Tuning a minibinder against holo-[acyl-carrier-protein] synthase

The target, holo-[acyl-carrier-protein] synthase: MAGFDGQFSVGIDIEDIGRFKKLNLKEDKVFLNKVFTKKELKYSFSKKNFGQHLAVRYVAKEAVVKALGNKKIAYNKIEIVNDKSGRPGAVIANKRFKDINIKISLSHCSDKAVAMALLI

The starting binder, 71 residues long: SPSDELRLLAEFPDLGLALYKRGNKLYLLDAEEIPRPEGAEGIEVDIENMSEEELREFLRNLGVDPDEFFQ

The two are predicted to dock like this:
């Protein structure tokens, strides 16, 4: 496995959804621009429960970074995407990590979001 | 102009996004894109699941005076 001496790495993270319910496209633009891609912002803020959609993406990026051994990667260079079947995945916009195969799993309840990331 | 014309409600230039109204519908689009009917469906804000109070709060969270939408 690229960058990990052929070892599998895993990361997990959990976050309060309430932290993201108060975010505002005008007042929080610096944080939003640093953490999320334009695609992620457009999708998340198209939903009534945009805080949940932001939270699951944030926690997924935290999990990915942990799985990478806490390497410094700008979070807006990690995009949480859905494949044709609706299964979530992560893509890193950085040539250094282009060959890494990332699997993620996301879950939430009313007030928490959790993600696991596995590098294969 | 007819009520089915897209009307700009807010710009978020640092994020490259803009919010538009058309009739009773709300759209969040790339600031550089010209809205198209087929494209608008993919980025339409899901207001059908909001009460008026929820929609007003949603608009305020987007930095929009809700009265601009309900005119």
């Amino acid at each position: 496995m690229a960058g990990f001496d052929g070892q599998f790495s895993v990361g997990i993270d959990i976050e309060d959804i309430g932290r993201f319910k108060k975010l505002n496209l005008k007042e929080d633009k610096v944080f939003l621009n640093k953490v999320f891609t334009k695609k992620e912002l457009k999708y998340s803020f198209s939903k009534k429960n945009f805080g949940q959609h932001l939270a699951v993406r944030y926690v997924a990026k935290e999990a990915v970074v942990k799985a990478l051994g806490n390497k410094k990667i700008a979070y807006n260079k990690i995009e949480i995407v859905n494949d044709k079947s609706g299964r979530p995945g992560a893509v890193i916009a950085n040539k250094r990590f282009k060959d890494i195969n990332i699997k993620i799993s996301l879950s939430h309840c009313s007030d928490k979001a959790v993600a696991m990331a596995l590098l294969i | 102009s007819p009520s089915d014309e897209l009307r700009l409600l807010a710009e978020f230039p640092d994020l490259g996004l803009a919010l538009y109204k058309r009739g009773n519908k709300l759209y969040l689009l790339d600031a550089e894109e010209i809205p198209r009917p087929e494209g608008a469906e993919g980025i339409e804000v899901d207001i059908e699941n909001m009460s008026e109070e929820e929609l007003r709060e949603f608009l305020r969270n987007l930095g929009v005076d809700p009265d601009e939408f309900f005119q």

The site runs from a target loop carrying N24, L25 and K26, through helical residues including K29, N33, K38, L41, K42, F45 and S46, to K47, K48 and F50. It mixes greasy side chains with lysines, which offer both a positive tip and a hydrocarbon stem.

Each round tests a mutation on the template, meaning the best design so far. All structures and outcomes here are computed, not measured, so real binding may differ.

Q: Could D46E give the binder a tighter hold on the target?

A: No, the predicted hold stays similar. The binder's loop residue D46 makes a backbone-to-backbone hydrogen bond with target S46. The longer glutamate keeps it and reaches target K47 to form a salt bridge, while binder G63 gains a backbone hydrogen bond to target K26. Exposed salt bridges compete with water, which may explain the lack of benefit. The template is unchanged.

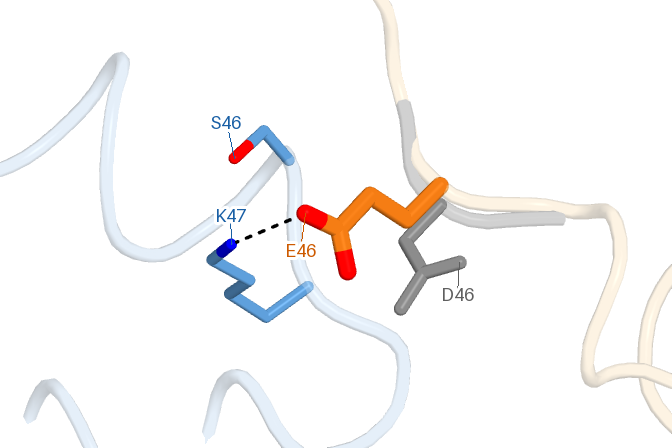
D46E beside target S46 and K47, with the old side chain gray, the new one orange and target residues blue. The close-ups each come from a single predicted structure, whose polar contacts are dashed; some don't hold up in repeat predictions, and the text doesn't count them.

Q: What's the call on F12I: keep, cut, or indifferent?

A: Cut; predicted binding worsens sharply. F12, on the binder's first strand, rests against target L25 and K26. With isoleucine, the model cannot place the binder reliably. A shorter, branched side chain probably cannot cover the same surface as the flat ring.

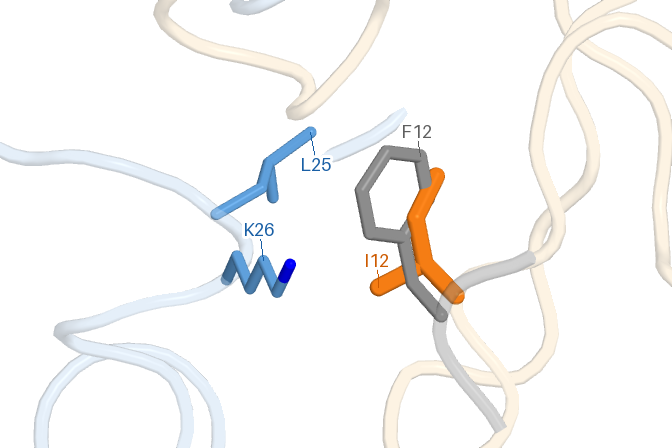
F12I with target L25 and K26.

Q: Should F12L be considered a downgrade from the template?

A: Yes, a large predicted downgrade. Leucine branches farther from the backbone than isoleucine, yet it too leaves the binding arrangement uncertain. Being greasy seems insufficient beside target L25 and K26, and F12 stays.

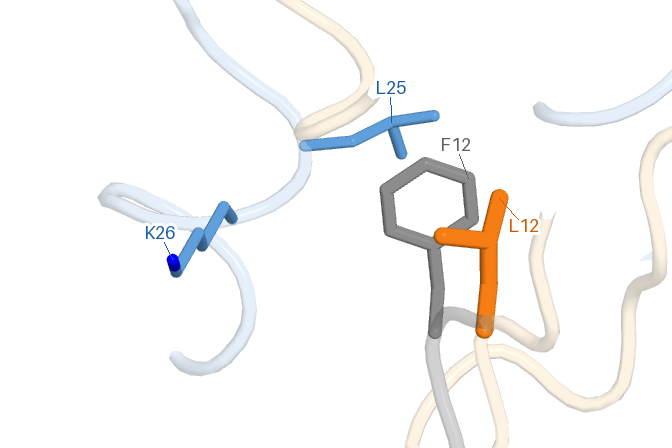
F12L with target L25 and K26.

Q: Does R60L improve, impair, or maintain binding?

A: It likely maintains it, by the model's estimate. Position 60, in the binder's first helix, only grazes target N24 as either arginine or leucine, so its charge seems to matter little. Binder F58 picks up target K48 and the G63 bond to target K26 reappears, without net benefit. R60 stays.

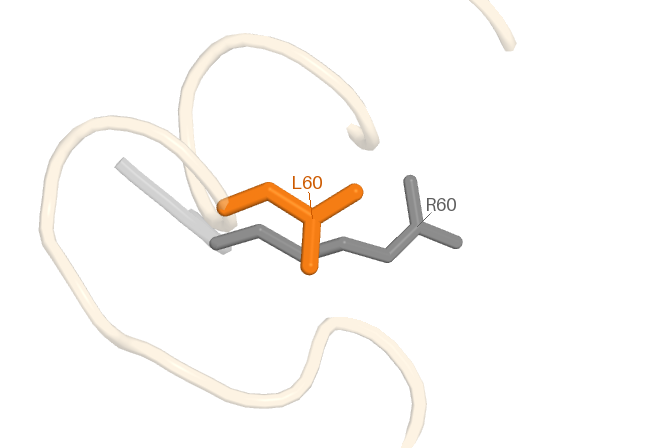
R60L, with no target residue close enough to draw.

Q: Could G63E tighten the binder's grip?

A: No, the predicted grip is looser. The binder's loop glycine just brushes target N24 and K26. Glutamate leans on K26 but brings its negative charge near target E27, and binder L62 loses contact with target F45. Charge repulsion or the loss of glycine's backbone freedom could be responsible, and G63 is retained.

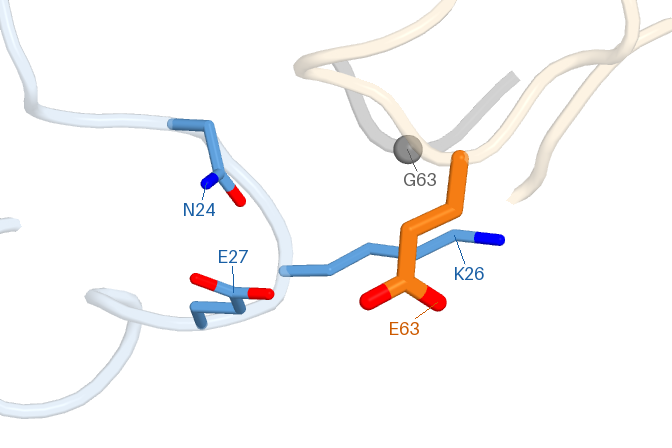
G63E with target N24, K26 and E27.

Q: Keep, cut, or indifferent on L62H?

A: Cut; computed binding is much worse. L62, in the binder's first helix, nestles against target L25 and F45. Histidine yields no trustworthy model of the complex, plausibly because its polar ring is a poor partner for these hydrophobic residues.

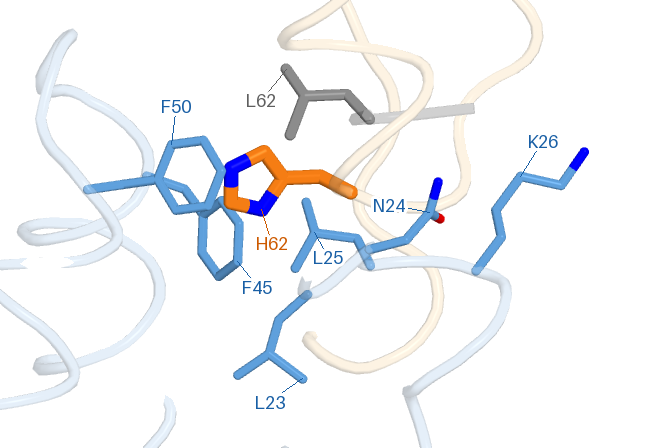
L62H laid onto the earlier design's pose, with target residues including L25 and F45.

Q: Is L15F a step down from the template?

A: Yes, a long step down in the prediction. The binder's loop residue L15 sits among target L25, K29, N33 and L41. With phenylalanine, the model finds no convincing way to dock the binder. This spot appears fitted to leucine's shape, so L15 stays.

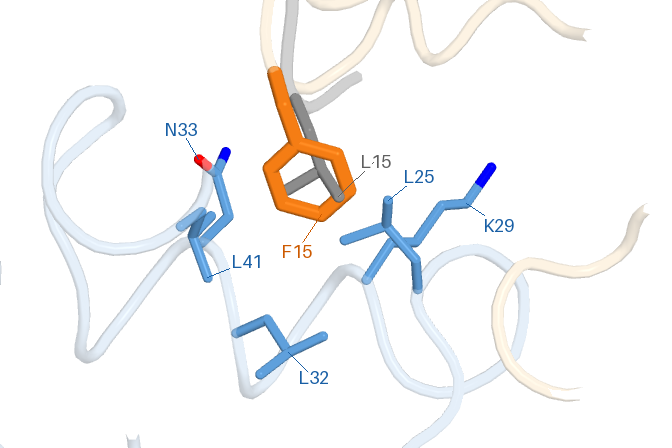
L15F among target L25, K29, L32, N33 and L41.

Q: Should we expect E44D to improve, impair, or maintain binding?

A: It likely impairs predicted binding. E44, on the binder's fourth strand, makes only glancing contact with target S46, yet shortening it leaves the binder's placement in doubt. The contacts don't explain this, though aspartate is generally less comfortable in strands. E44 is retained.

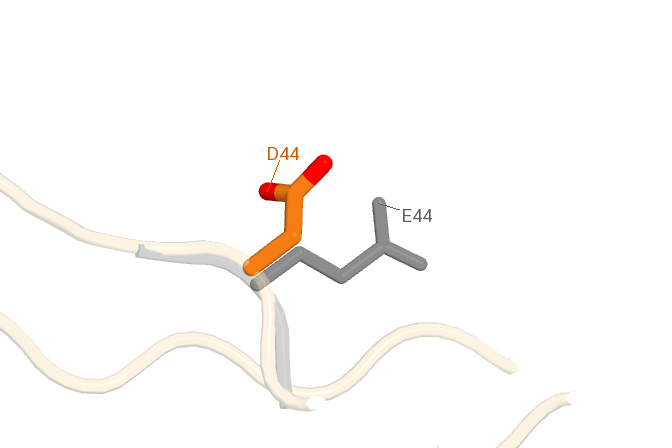
E44D, with no target residue near enough to show.

Q: Could N61S give a tighter hold?

A: No, the modelled hold is far looser. N61, in the binder's first helix, has a backbone hydrogen bond to target N24, and the serine variant has no dependable docked position. Serine could in principle make that bond too, so the cause is unclear. N61 stays.

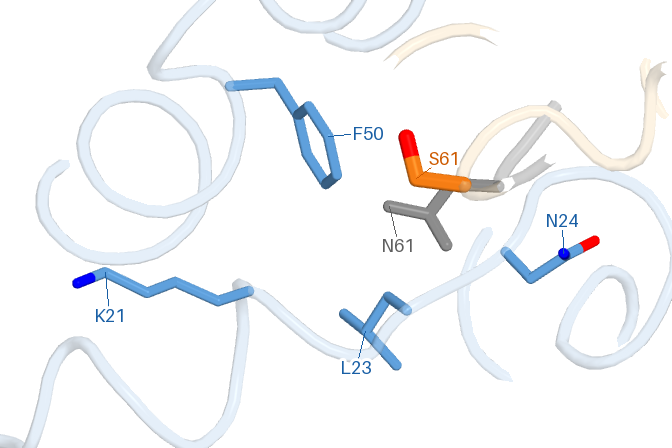
N61S with target K21, L23, N24 and F50.

Q: What's the verdict on N49R: keep, cut, or indifferent?

A: Cut; predicted binding worsens. This binder loop position keeps its backbone hydrogen bond to target K48, and G63 again bonds to target K26. With no contact lost, one possible explanation is that arginine's positive charge is unwelcome near target K47 and K48.

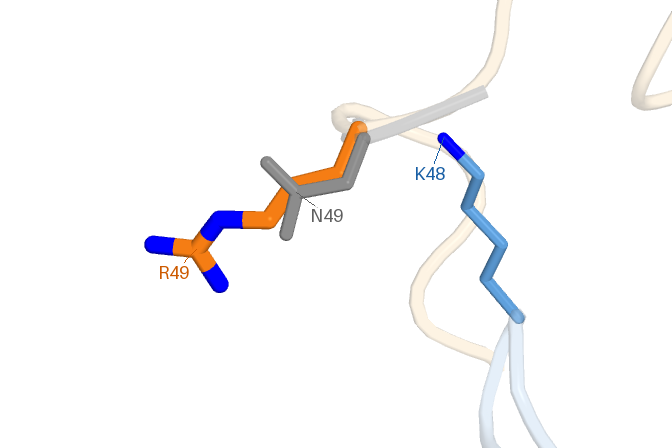
N49R beside target K48.

Q: Would P35D count as a downgrade?

A: No, it is a predicted upgrade. Neither proline nor aspartate at this binder loop position makes lasting contact with the target, so direct interactions don't explain it. The loop may relax, or extra negative charge may suit the lysine-rich site from a distance. P35D joins the template.

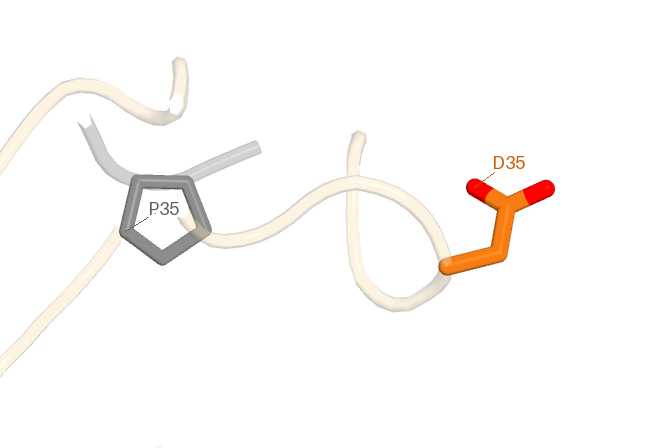
P35D, with the old binder laid onto the new pose and no target residue close enough to draw.

Q: What is the estimate for M50Y: improved, impaired, or maintained binding?

A: Likely improved, according to the model. The binder's loop residue M50 lies against target K48, as does its replacement. Binder N49 now also presses on K48, and binder L62 gains contact with target N24. Tyrosine's ring may give the lysine a broader, firmer surface to lie along. The template now carries P35D+M50Y.

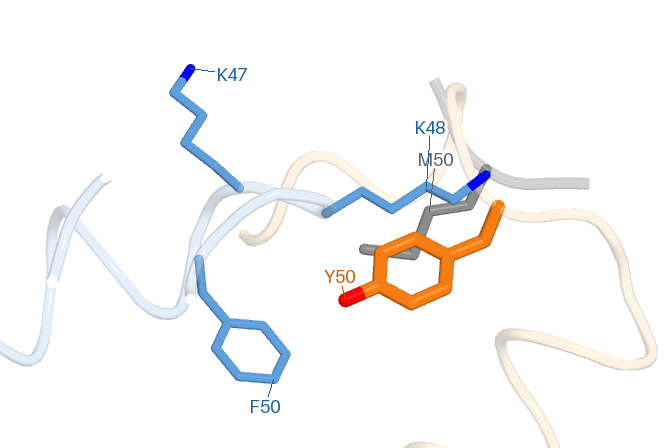
M50Y with target K47, K48 and F50.

Q: Could L15M strengthen the binder's hold?

A: No, the predicted hold is much weaker. Methionine touches the same target residues as leucine does in this template: L25, K29, L32, N33 and L41. Binder D14 gains a backbone hydrogen bond to target N33, and binder L28 trades target L25 for F45. These shifts hardly explain so large a drop, but together with L15F it suggests that leucine's compact, branched shape matters. L15 stays.

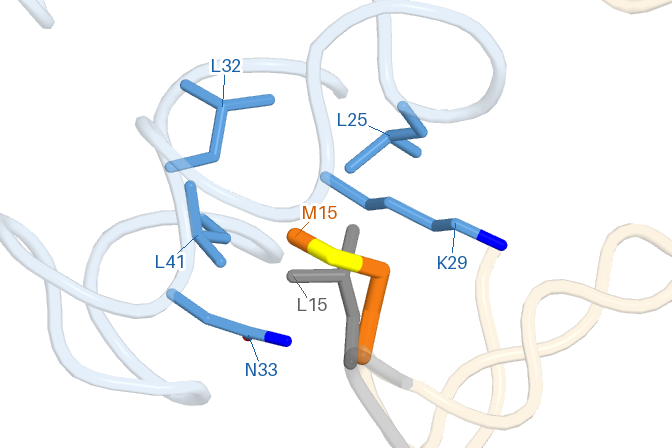
L15M among target L25, K29, L32, N33 and L41.

Q: On the updated template, is D46E a keep, a cut, or indifferent?

A: Indifferent; predicted binding is flat. Glutamate again preserves the backbone bond with target S46 and adds a salt bridge to target K47. That bridge brings no clear gain in either background, so D46 remains.

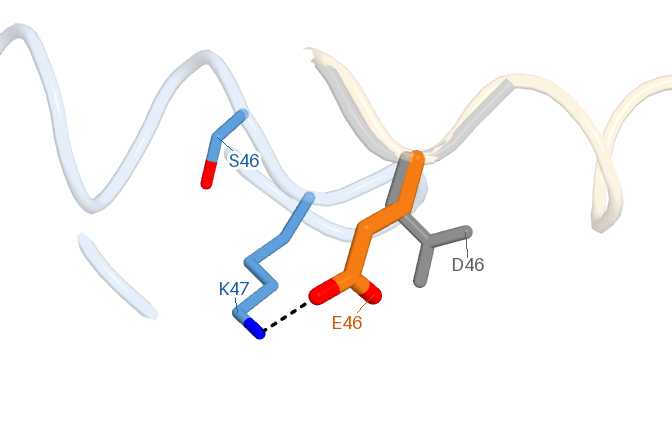
D46E on the updated template, beside target S46 and K47.

Q: Should K25R be considered a downgrade?

A: No, the prediction is essentially a lateral move. K25 sits on the binder's third strand, and neither it nor arginine engages the target consistently. The swap also preserves charge, so there is probably little for the target to notice. The template keeps K25.

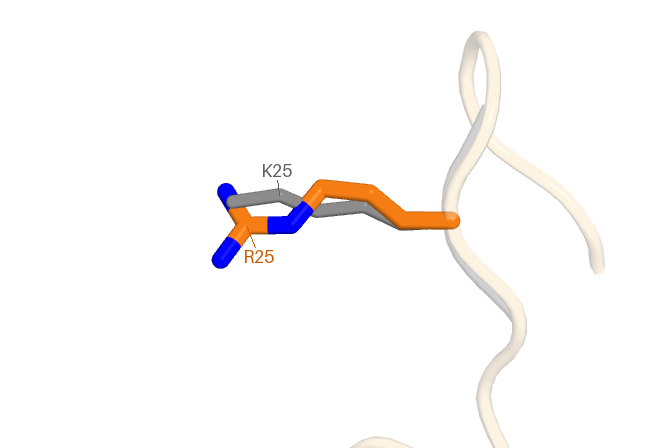
K25R, with no target residue within drawing range.

Q: Is F12W likely to improve, impair, or maintain binding?

A: It is predicted to impair it, so F12 stays. Tryptophan still meets target L25 but loses K26. Binder L28 moves from target L25 to F45, and the contacts gained with M50Y disappear: binder N49 against target K48, and binder L62 against target N24. The larger ring may nudge the binder out of place. The drop is milder than with isoleucine or leucine on the earlier template, hinting that an aromatic ring helps here.

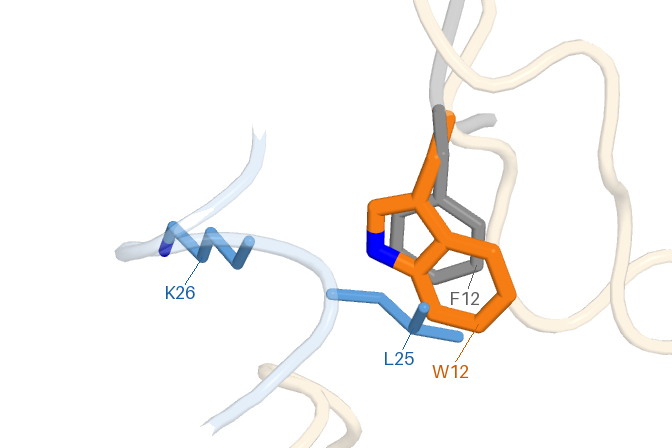
F12W with target L25 and K26.

Q: Could E44L give the binder a firmer grip?

A: No, the computed grip is looser. Like glutamate, leucine at this strand position only skims target S46, so the contacts offer no explanation. Aspartate kept the charge and also fared worse, suggesting that glutamate's length and charge may matter together. E44 is retained.

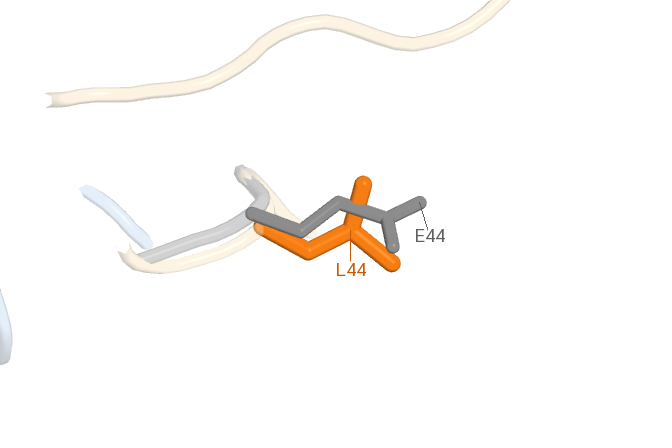
E44L, with no target residue close enough to show.

Q: And the call on E32W: keep, cut, or indifferent?

A: Cut; predicted binding worsens. The binder's loop residue E32 forms a salt bridge with target K38, whereas tryptophan finds no stable partner. A new backbone hydrogen bond between binder E41 and target K42 apparently fails to make up for the lost charge pair.

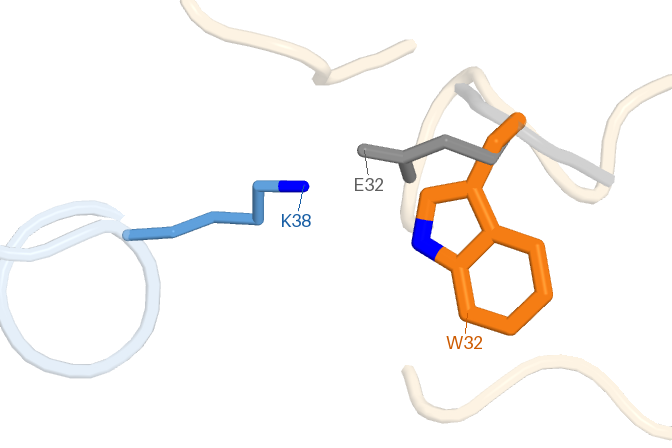
E32W beside target K38.

The best design overall is P35D+M50Y, with a confidently modelled interface and predicted binding far better than the starting binder's.

Its sequence: SPSDELRLLAEFPDLGLALYKRGNKLYLLDAEEIDRPEGAEGIEVDIENYSEEELREFLRNLGVDPDEFFQ

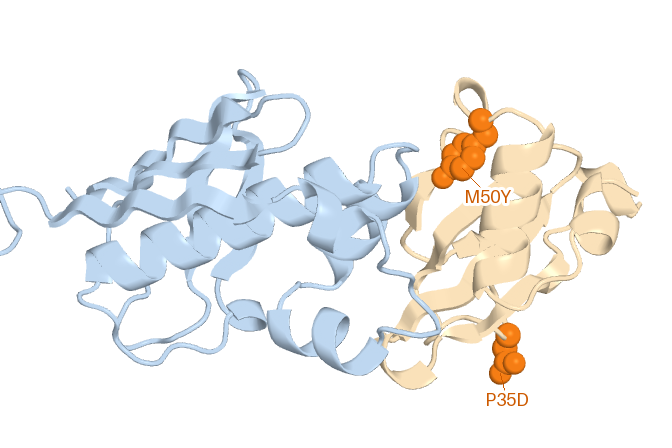
The final complex, with the target pale blue, the binder pale orange and the side chains that differ from the start as orange spheres.

So what does this target want? The predictions favor closely fitted hydrophobic side chains around target L25: phenylalanine at binder position 12 and leucines at 15 and 62. Near target K48, they favor tyrosine over methionine at binder position 50, and asparagine over arginine at 49.

They also favor acidic partners for the target's lysines. In the best model, binder E32 pairs with target K38, D14 with K29, D30 with K42 and E54 with K48, though only the first pair was tested. Binder L17, L28, I43, V45 and F58 supply further packing, also untested. Binder position 46 bonds to target S46 through its backbone and accepts either acid.

Some preferences have no clear contact behind them: aspartate at binder position 35, glutamate at 44 and asparagine at 61. The predictions argue against reshaping the side chains at 12 and 15, putting a polar ring at 62, placing an acid at 63 near target E27, or giving up the salt bridge at 32 for bulk.